Substitutions at a nanobody interface with a virion structural protein

The starting design is a 121-residue nanobody, modelled against a short helix and neighbouring loops of a viral target, a virion structural protein or possibly one domain of it.

Target sequence: MATRPNIKLLKGVDNNVYALLNAQTGYPAVTVGAALRIQNKGGPDVYIQEGLASIEVNGGTTLTTNKQACTKSDAVGVIATCINNTIINVEVI

Starting design: QVQLQESGGGLEQPGGSLRLSCATSGVTFSILMIGWYRQAPGKQRELVATFFPNGNINYADFVEGRFTISRDNAKNTVYLQMNGLRPEDTAVYYCHAYVLDLYSYRYYNYWGQGTQVTVSS

Structure prediction before any mutation:
């Protein structure tokens, strides 16, 4: 199994997961709408929401350290936010 | 800040063609995603086509080879050539960019104001 590098999330911004995956050079392109498994690999909580809208306060799915969630197929985007810089691992499923 | 300005929408007959343009302008930024979404009344906004870094392109399945995304880097403009138009292509088409602002080192999603495409039978 070829592992894909962790994605660095920047605090206080909308991290577009499909865009950040496709910025990883040397790895296969990821189609917008592919179902993703996202795991929080850092300490700070990560908040995940399908779509391209900013996640509102108390919105999204919370991933504490090492927890994971899967996105649906056909999502038009996936936004991740965090209160401190952190990392996630993402697999296409 | 980045500004996106669309043009080229309009009324067309089934089987017809339109070319949408999206000019980008603004201060220093790195583009991580740039392309087109559309939204028909009462529907969710959906991807049509987008560029990623290194020239990767993603088309939605409904495009079925009828649309082609291209860009002219000298003009900072992205185009959507729409051929074989169908009534179900009727929607507002939005230019979308996801960028890293090189001054602030923050990510931003930018949207144009949209351009209406109407395909009538």
């Amino acid at each position: 199994m070829a592992t894909r590098p962790n994605i660095k999330l920047l605090k206080g911004v909308d991290n577009n997961v499909y865009a950040l995956l496709n910025a990883q050079t040397g790895y296969p392109a990821v189609t917008v709408g592919a179902a993703l498994r996202i795991q929080n690999k850092g300490g700070p909580d990560v908040y995940i929401q399908e779509g391209l809208a900013s996640i509102e306060v108390n919105g999204g799915t919370t991933l504490t350290t090492n927890k994971q969630a899967c996105t649906k197929s056909d999502a038009v985007g996936v936004i991740a936010t965090c209160i401190n810089n952190t990392i996630i691992n993402v697999e296409v499923i | 800040q980045v500004q996106l300005q669309e043009s080229g929408g309009g009324l067309e007959q089934p089987g017809g063609s339109l070319r949408l343009s999206c000019a980008t302008s603004g201060v220093t930024f790195s583009i991580l995603m740039i392309g087109w979404y559309r939204q028909a009344p009462g529907k969710q906004r959906e991807l049509v086509a987008t560029f990623f870094p290194n020239g990767n392109i993603n088309y939605a399945d409904f495009v079925e080879g009828r649309f082609t995304i291209s860009r002219d880097n000298a003009k900072n403009t992205v185009y959507l050539q729409m051929n074989g138009l169908r009534p179900e292509d009727t929607a507002v088409y939005y230019c979308h960019a996801y960028v890293l602002d090189l001054y602030s080192y923050r990510y931003y999603n930018y949207w144009g104001q949209g351009t209406q495409v109407t395909v009538s039978s």

All structures and binding effects described here are computed, not measured. Numbering is sequential along each chain and follows no antibody scheme.

Binder residues M33 in CDR1, F52 in CDR2 and Y98 in CDR3 gather around A19 of the target helix. CDR2 extends to target A29, T31 and V32, while CDR3 follows the target loop from L10 to N16. The framework also takes part: Y37 and W111 rest against target L52, and L47 against target V32.

Mutant 1. F52→L/N58→W alters CDR2, where F52 lies against target A19, N22 and V32, and N58 touches target T31 and hydrogen-bonds to the V32 backbone. The predicted effect is strongly negative. No reliable pose emerges. Lost aromatic packing or crowding by tryptophan could be responsible, but the pair does not separate them.

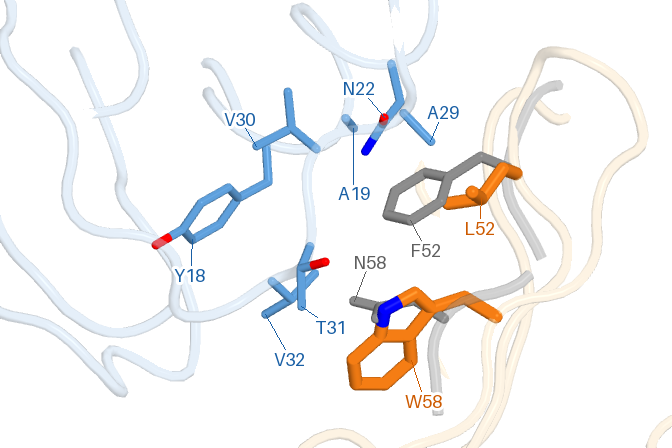
F52→L/N58→W near target A19, N22, T31 and V32, with old side chains gray, new ones orange and target residues blue. Here and below, any dashes link polar atoms that lie close in one sampled model; the text counts only contacts that most of the models share.

Mutant 2. F52→S/R106→L replaces the same ring, along with a CDR3 arginine that touches target V13 and hydrogen-bonds to the G12 backbone. This pair has a large negative predicted effect, and the binder cannot be placed with confidence. Serine may leave a gap beside the helix, and leucine lacks arginine's polar group; either could matter.

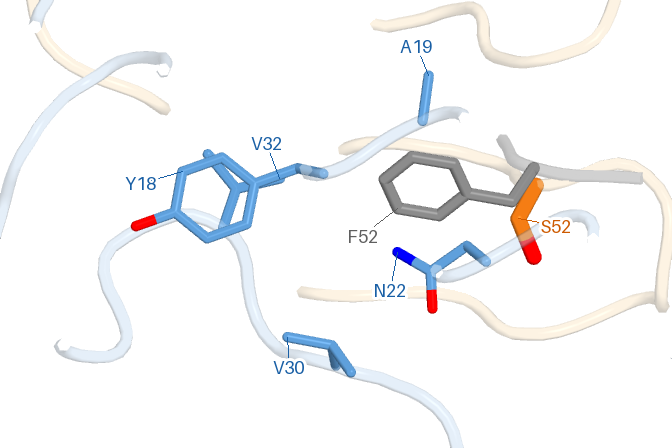
F52→S beside target A19, N22 and V32.

Mutant 3. Y98→F removes the hydroxyl from a CDR3 residue that contacts target N15, N16 and A19 and hydrogen-bonds to the backbone of D14 and N16. The predicted effect is positive, and the substitution is kept. F98 retains the packing and adds target L20. Binder N109 now bonds to target N16 and the D14 backbone, and binder Y37 gains packing against target V76. A nonpolar ring may suit this site when a neighbour can satisfy the loop's polar groups.

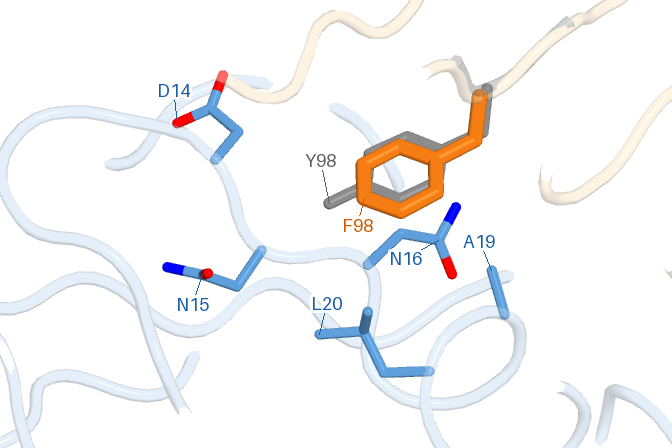
Y98→F among target D14, N15, N16, A19 and L20.

Mutant 4. In N54→L/Y107→W, the CDR2 asparagine starts out bonded to the backbone of target N22, and the CDR3 tyrosine against target L10, V13, N15 and L20. Together they have a positive predicted effect, so both carry forward. L54 only grazes target N22 to T25, while W107 covers target L10 and L20 and hydrogen-bonds to N15. Among other shifts, binder N56 gains a bond to target N22, and binder R106 moves its backbone bond from target G12 to K11. Tryptophan's broad ring and NH donor plausibly suit this mixed surface, though neither substitution can be credited alone.

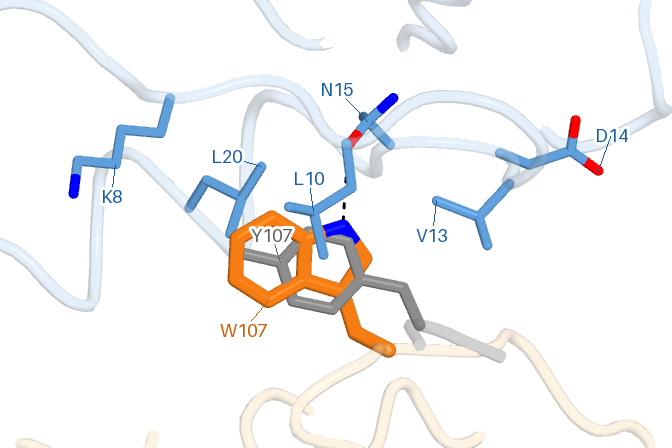
Y107→W near target L10, V13, N15 and L20.

Mutant 5. F29→S/L32→Q makes two CDR1 residues polar. F29 has no lasting target contact, and L32 just brushes target A19. Against the best design so far, the predicted effect is strongly negative, with no dependable pose. The contacts do not explain this; these hydrophobic residues may support the loop's shape.

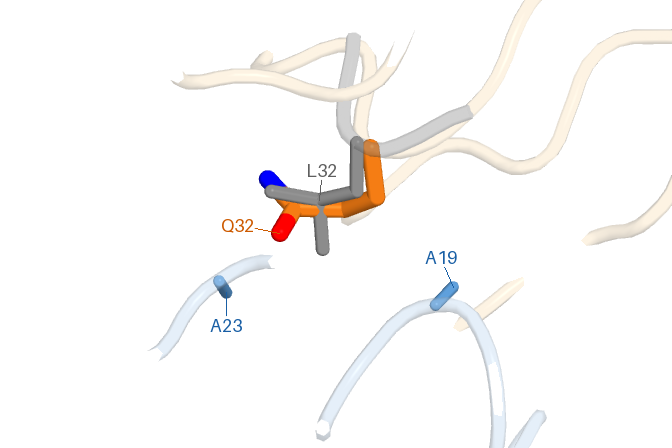
L32→Q beside target A19 and A23.

Mutant 6. T50→R/N56→Y enlarges two CDR2 residues. T50 lightly touches target V32, while N56 bonds to target N22 and rests on A29. A large negative effect is predicted, and the binder's placement becomes uncertain. Crowding, a buried charge or the loss of asparagine's bond could each contribute.

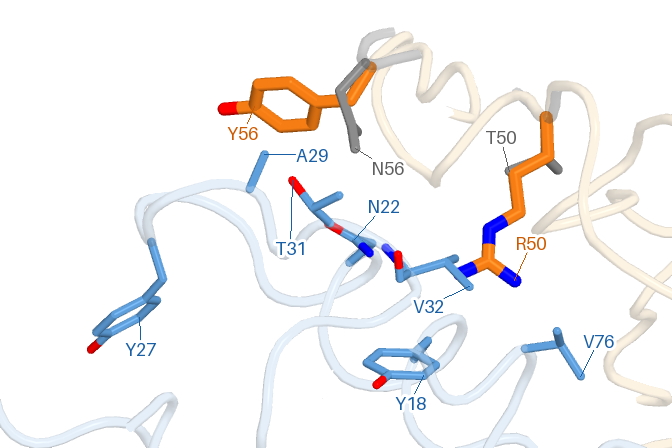
T50→R/N56→Y laid onto the earlier design's pose, near target Y18, N22, A29 and V32.

Mutant 7. R106→K changes the CDR3 residue that now touches target L10 and bonds to the K11 backbone. The predicted effect is about neutral, and R106 stays. Lysine lies against target L10 and V13 without that bond, suggesting that a long, positively charged side chain serves here even without it.

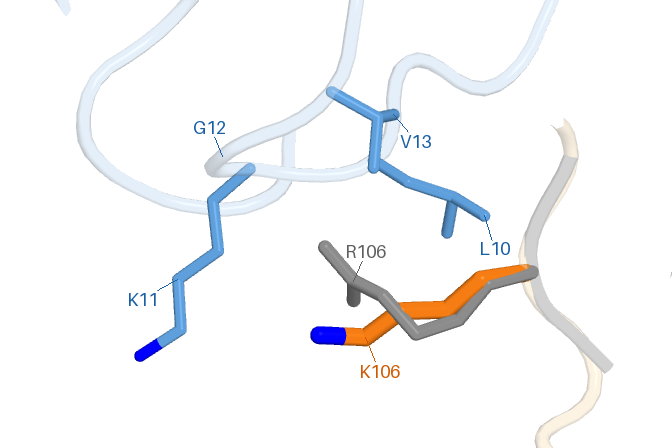
R106→K along target L10, K11, G12 and V13.

Mutant 8. L54→Y puts a ring where leucine skims target N22 to T25. The predicted effect comes out roughly neutral, so L54 remains. Tyrosine packs against target A23 and hydrogen-bonds to its backbone and to T25, but binder N56 loses its bond to target N22. The gains and the loss may cancel.

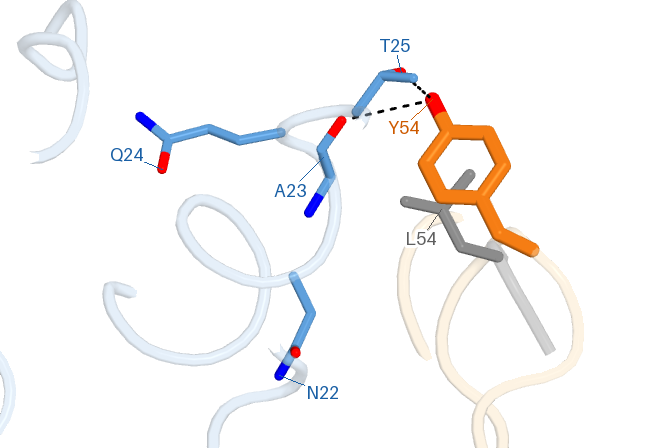
L54→Y beside target N22, A23, Q24 and T25.

Mutant 9. M33→S shortens the CDR1 side chain resting on target A19. Here the predicted effect is negative. Serine scarcely reaches target N16 and A19, and binder Y37 and N56 lose their hydrogen bonds to target V76 and N22. Methionine's nonpolar length probably helps seat the wider interface.

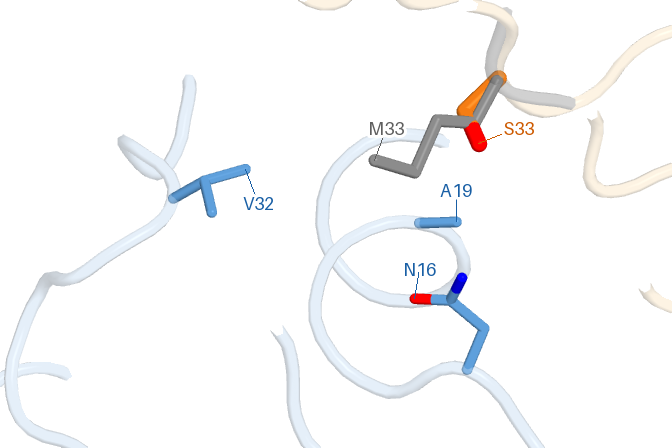
M33→S near target N16, A19 and V32.

Mutant 10. L32→F enlarges the CDR1 leucine that brushes target A19. Its predicted effect is strongly negative. The ring does reach target L20 and A23, but CDR3 contacts shift: R106 trades target L10 and its K11 bond for V13, and binder Y108 leaves V13. Added bulk may improve local packing while disturbing the fit elsewhere.

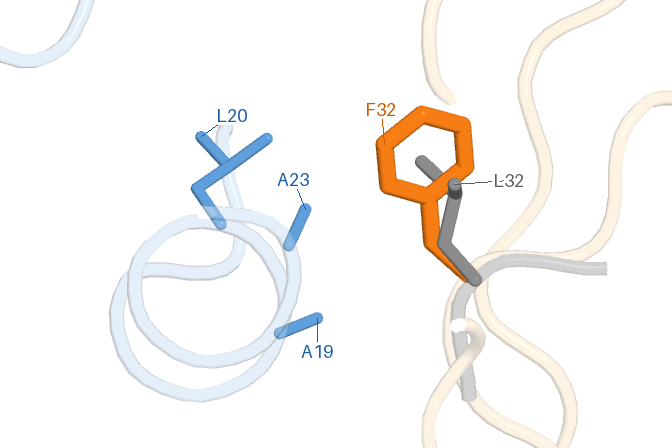
L32→F beside target A19, L20 and A23.

Mutant 11. L54→F/F98→L adds a ring at the light contact with target N22 to T25 and removes the one against target N16, A19 and L20. The predicted effect is negative and large, and no trustworthy pose results. Since position 54 tolerates tyrosine, losing F98 is the likelier cause, although it is not isolated.

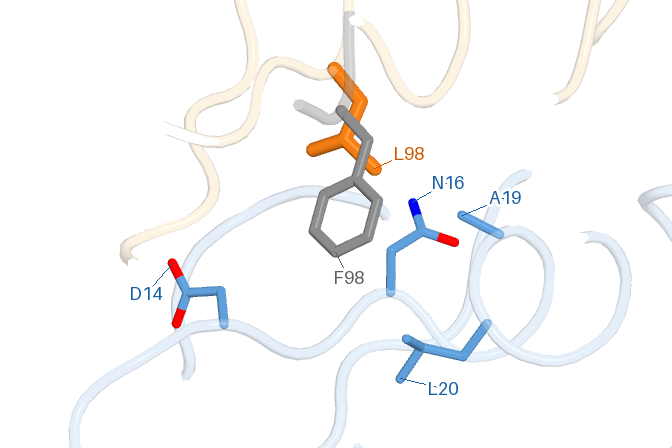
F98→L among target D14, N16, A19 and L20.

Mutant 12. N58→Y replaces only the asparagine that touches target T31 and bonds to the V32 backbone. The computation gives a strongly negative effect and no settled pose. A compact amide probably fits against this backbone where a large ring cannot, which could also account for mutant 1.

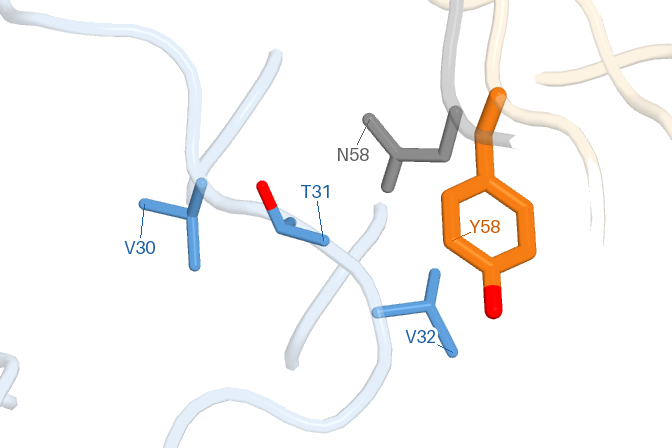
N58→Y beside target V30, T31 and V32.

Mutant 13. P53→I changes a CDR2 proline with no persistent target contact. The predicted effect is positive, making this the best design so far. Isoleucine packs against target A23, although binder H96 loses contact with target L52. The branched side chain likely extends nonpolar coverage of the helix, and removing proline may also relax the loop.

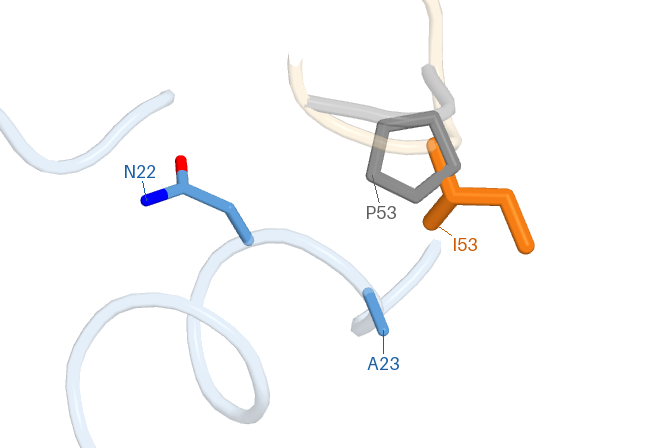
P53→I near target N22 and A23.

Mutant 14. N109→L exchanges the CDR3 amide bonded to target N16 and the D14 backbone for a hydrocarbon of similar size. A negative effect is predicted. Leucine touches target D14 but makes neither bond, so this site appears to need polar groups.

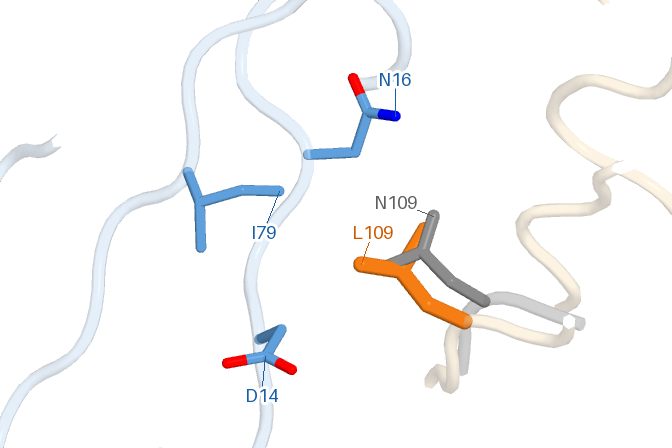
N109→L beside target D14, N16 and I79.

Mutant 15. L32→Q is made alone, at a leucine that now grazes target L20. The predicted effect is negative. Glutamine holds no steady target contact, and so small a loss explains little. Together with mutant 10, this suggests that leucine's size and nonpolar character help shape CDR1.

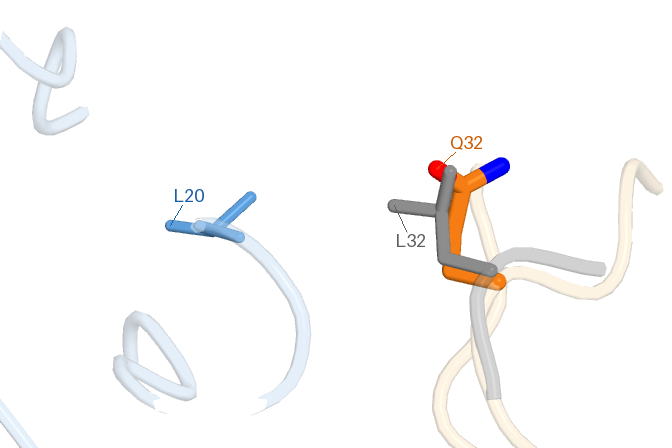
L32→Q near target L20.

Mutant 16. L54→R/N56→S replaces a leucine now resting on target A23 and the asparagine that bonds to target N22 and touches A29. The net predicted effect is about neutral, and neither is kept. Arginine lies along target A23 to T25 and bonds to the backbone of Q24 and Y27, while serine hardly reaches target N22 and A29. One substitution may offset the other.

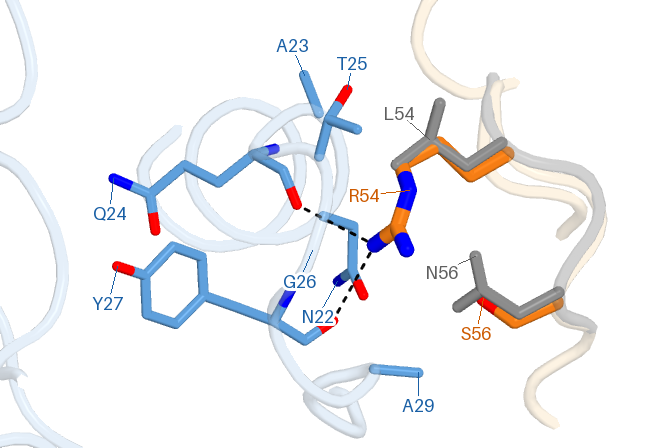
L54→R/N56→S near target N22 to Y27 and A29.

The best design overall carries P53→I/N54→L/Y98→F/Y107→W. Its predicted improvement over the start is large, and its interface is modelled with confidence.

Final design: QVQLQESGGGLEQPGGSLRLSCATSGVTFSILMIGWYRQAPGKQRELVATFFILGNINYADFVEGRFTISRDNAKNTVYLQMNGLRPEDTAVYYCHAFVLDLYSYRWYNYWGQGTQVTVSS

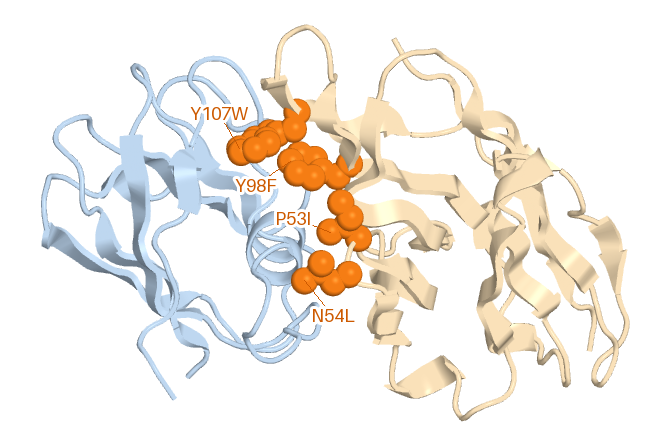
The final complex, with the target pale blue, the binder pale orange and side chains that differ from the start as orange spheres.

The predictions favor nonpolar cover over A19, L20 and A23 of the target helix, supplied by binder M33, I53 and F98. They also appear to favor aromatic F52 on the helix and W107 across target L10 and L20, though that evidence comes from paired substitutions. Framework Y37, L47 and W111 add packing but are untested.

Around this core, the predictions favor compact hydrogen-bonding side chains: binder N58 for the target V32 backbone, N109 for target D14 and N16, and, less certainly, N56 for target N22. Binder position 54 accepts varied side chains, and 106 takes arginine or lysine. The changes to avoid are a large ring at binder position 58, a nonpolar residue at 109, a small polar one at 33, and a bulkier or polar replacement for L32, even where it adds contacts.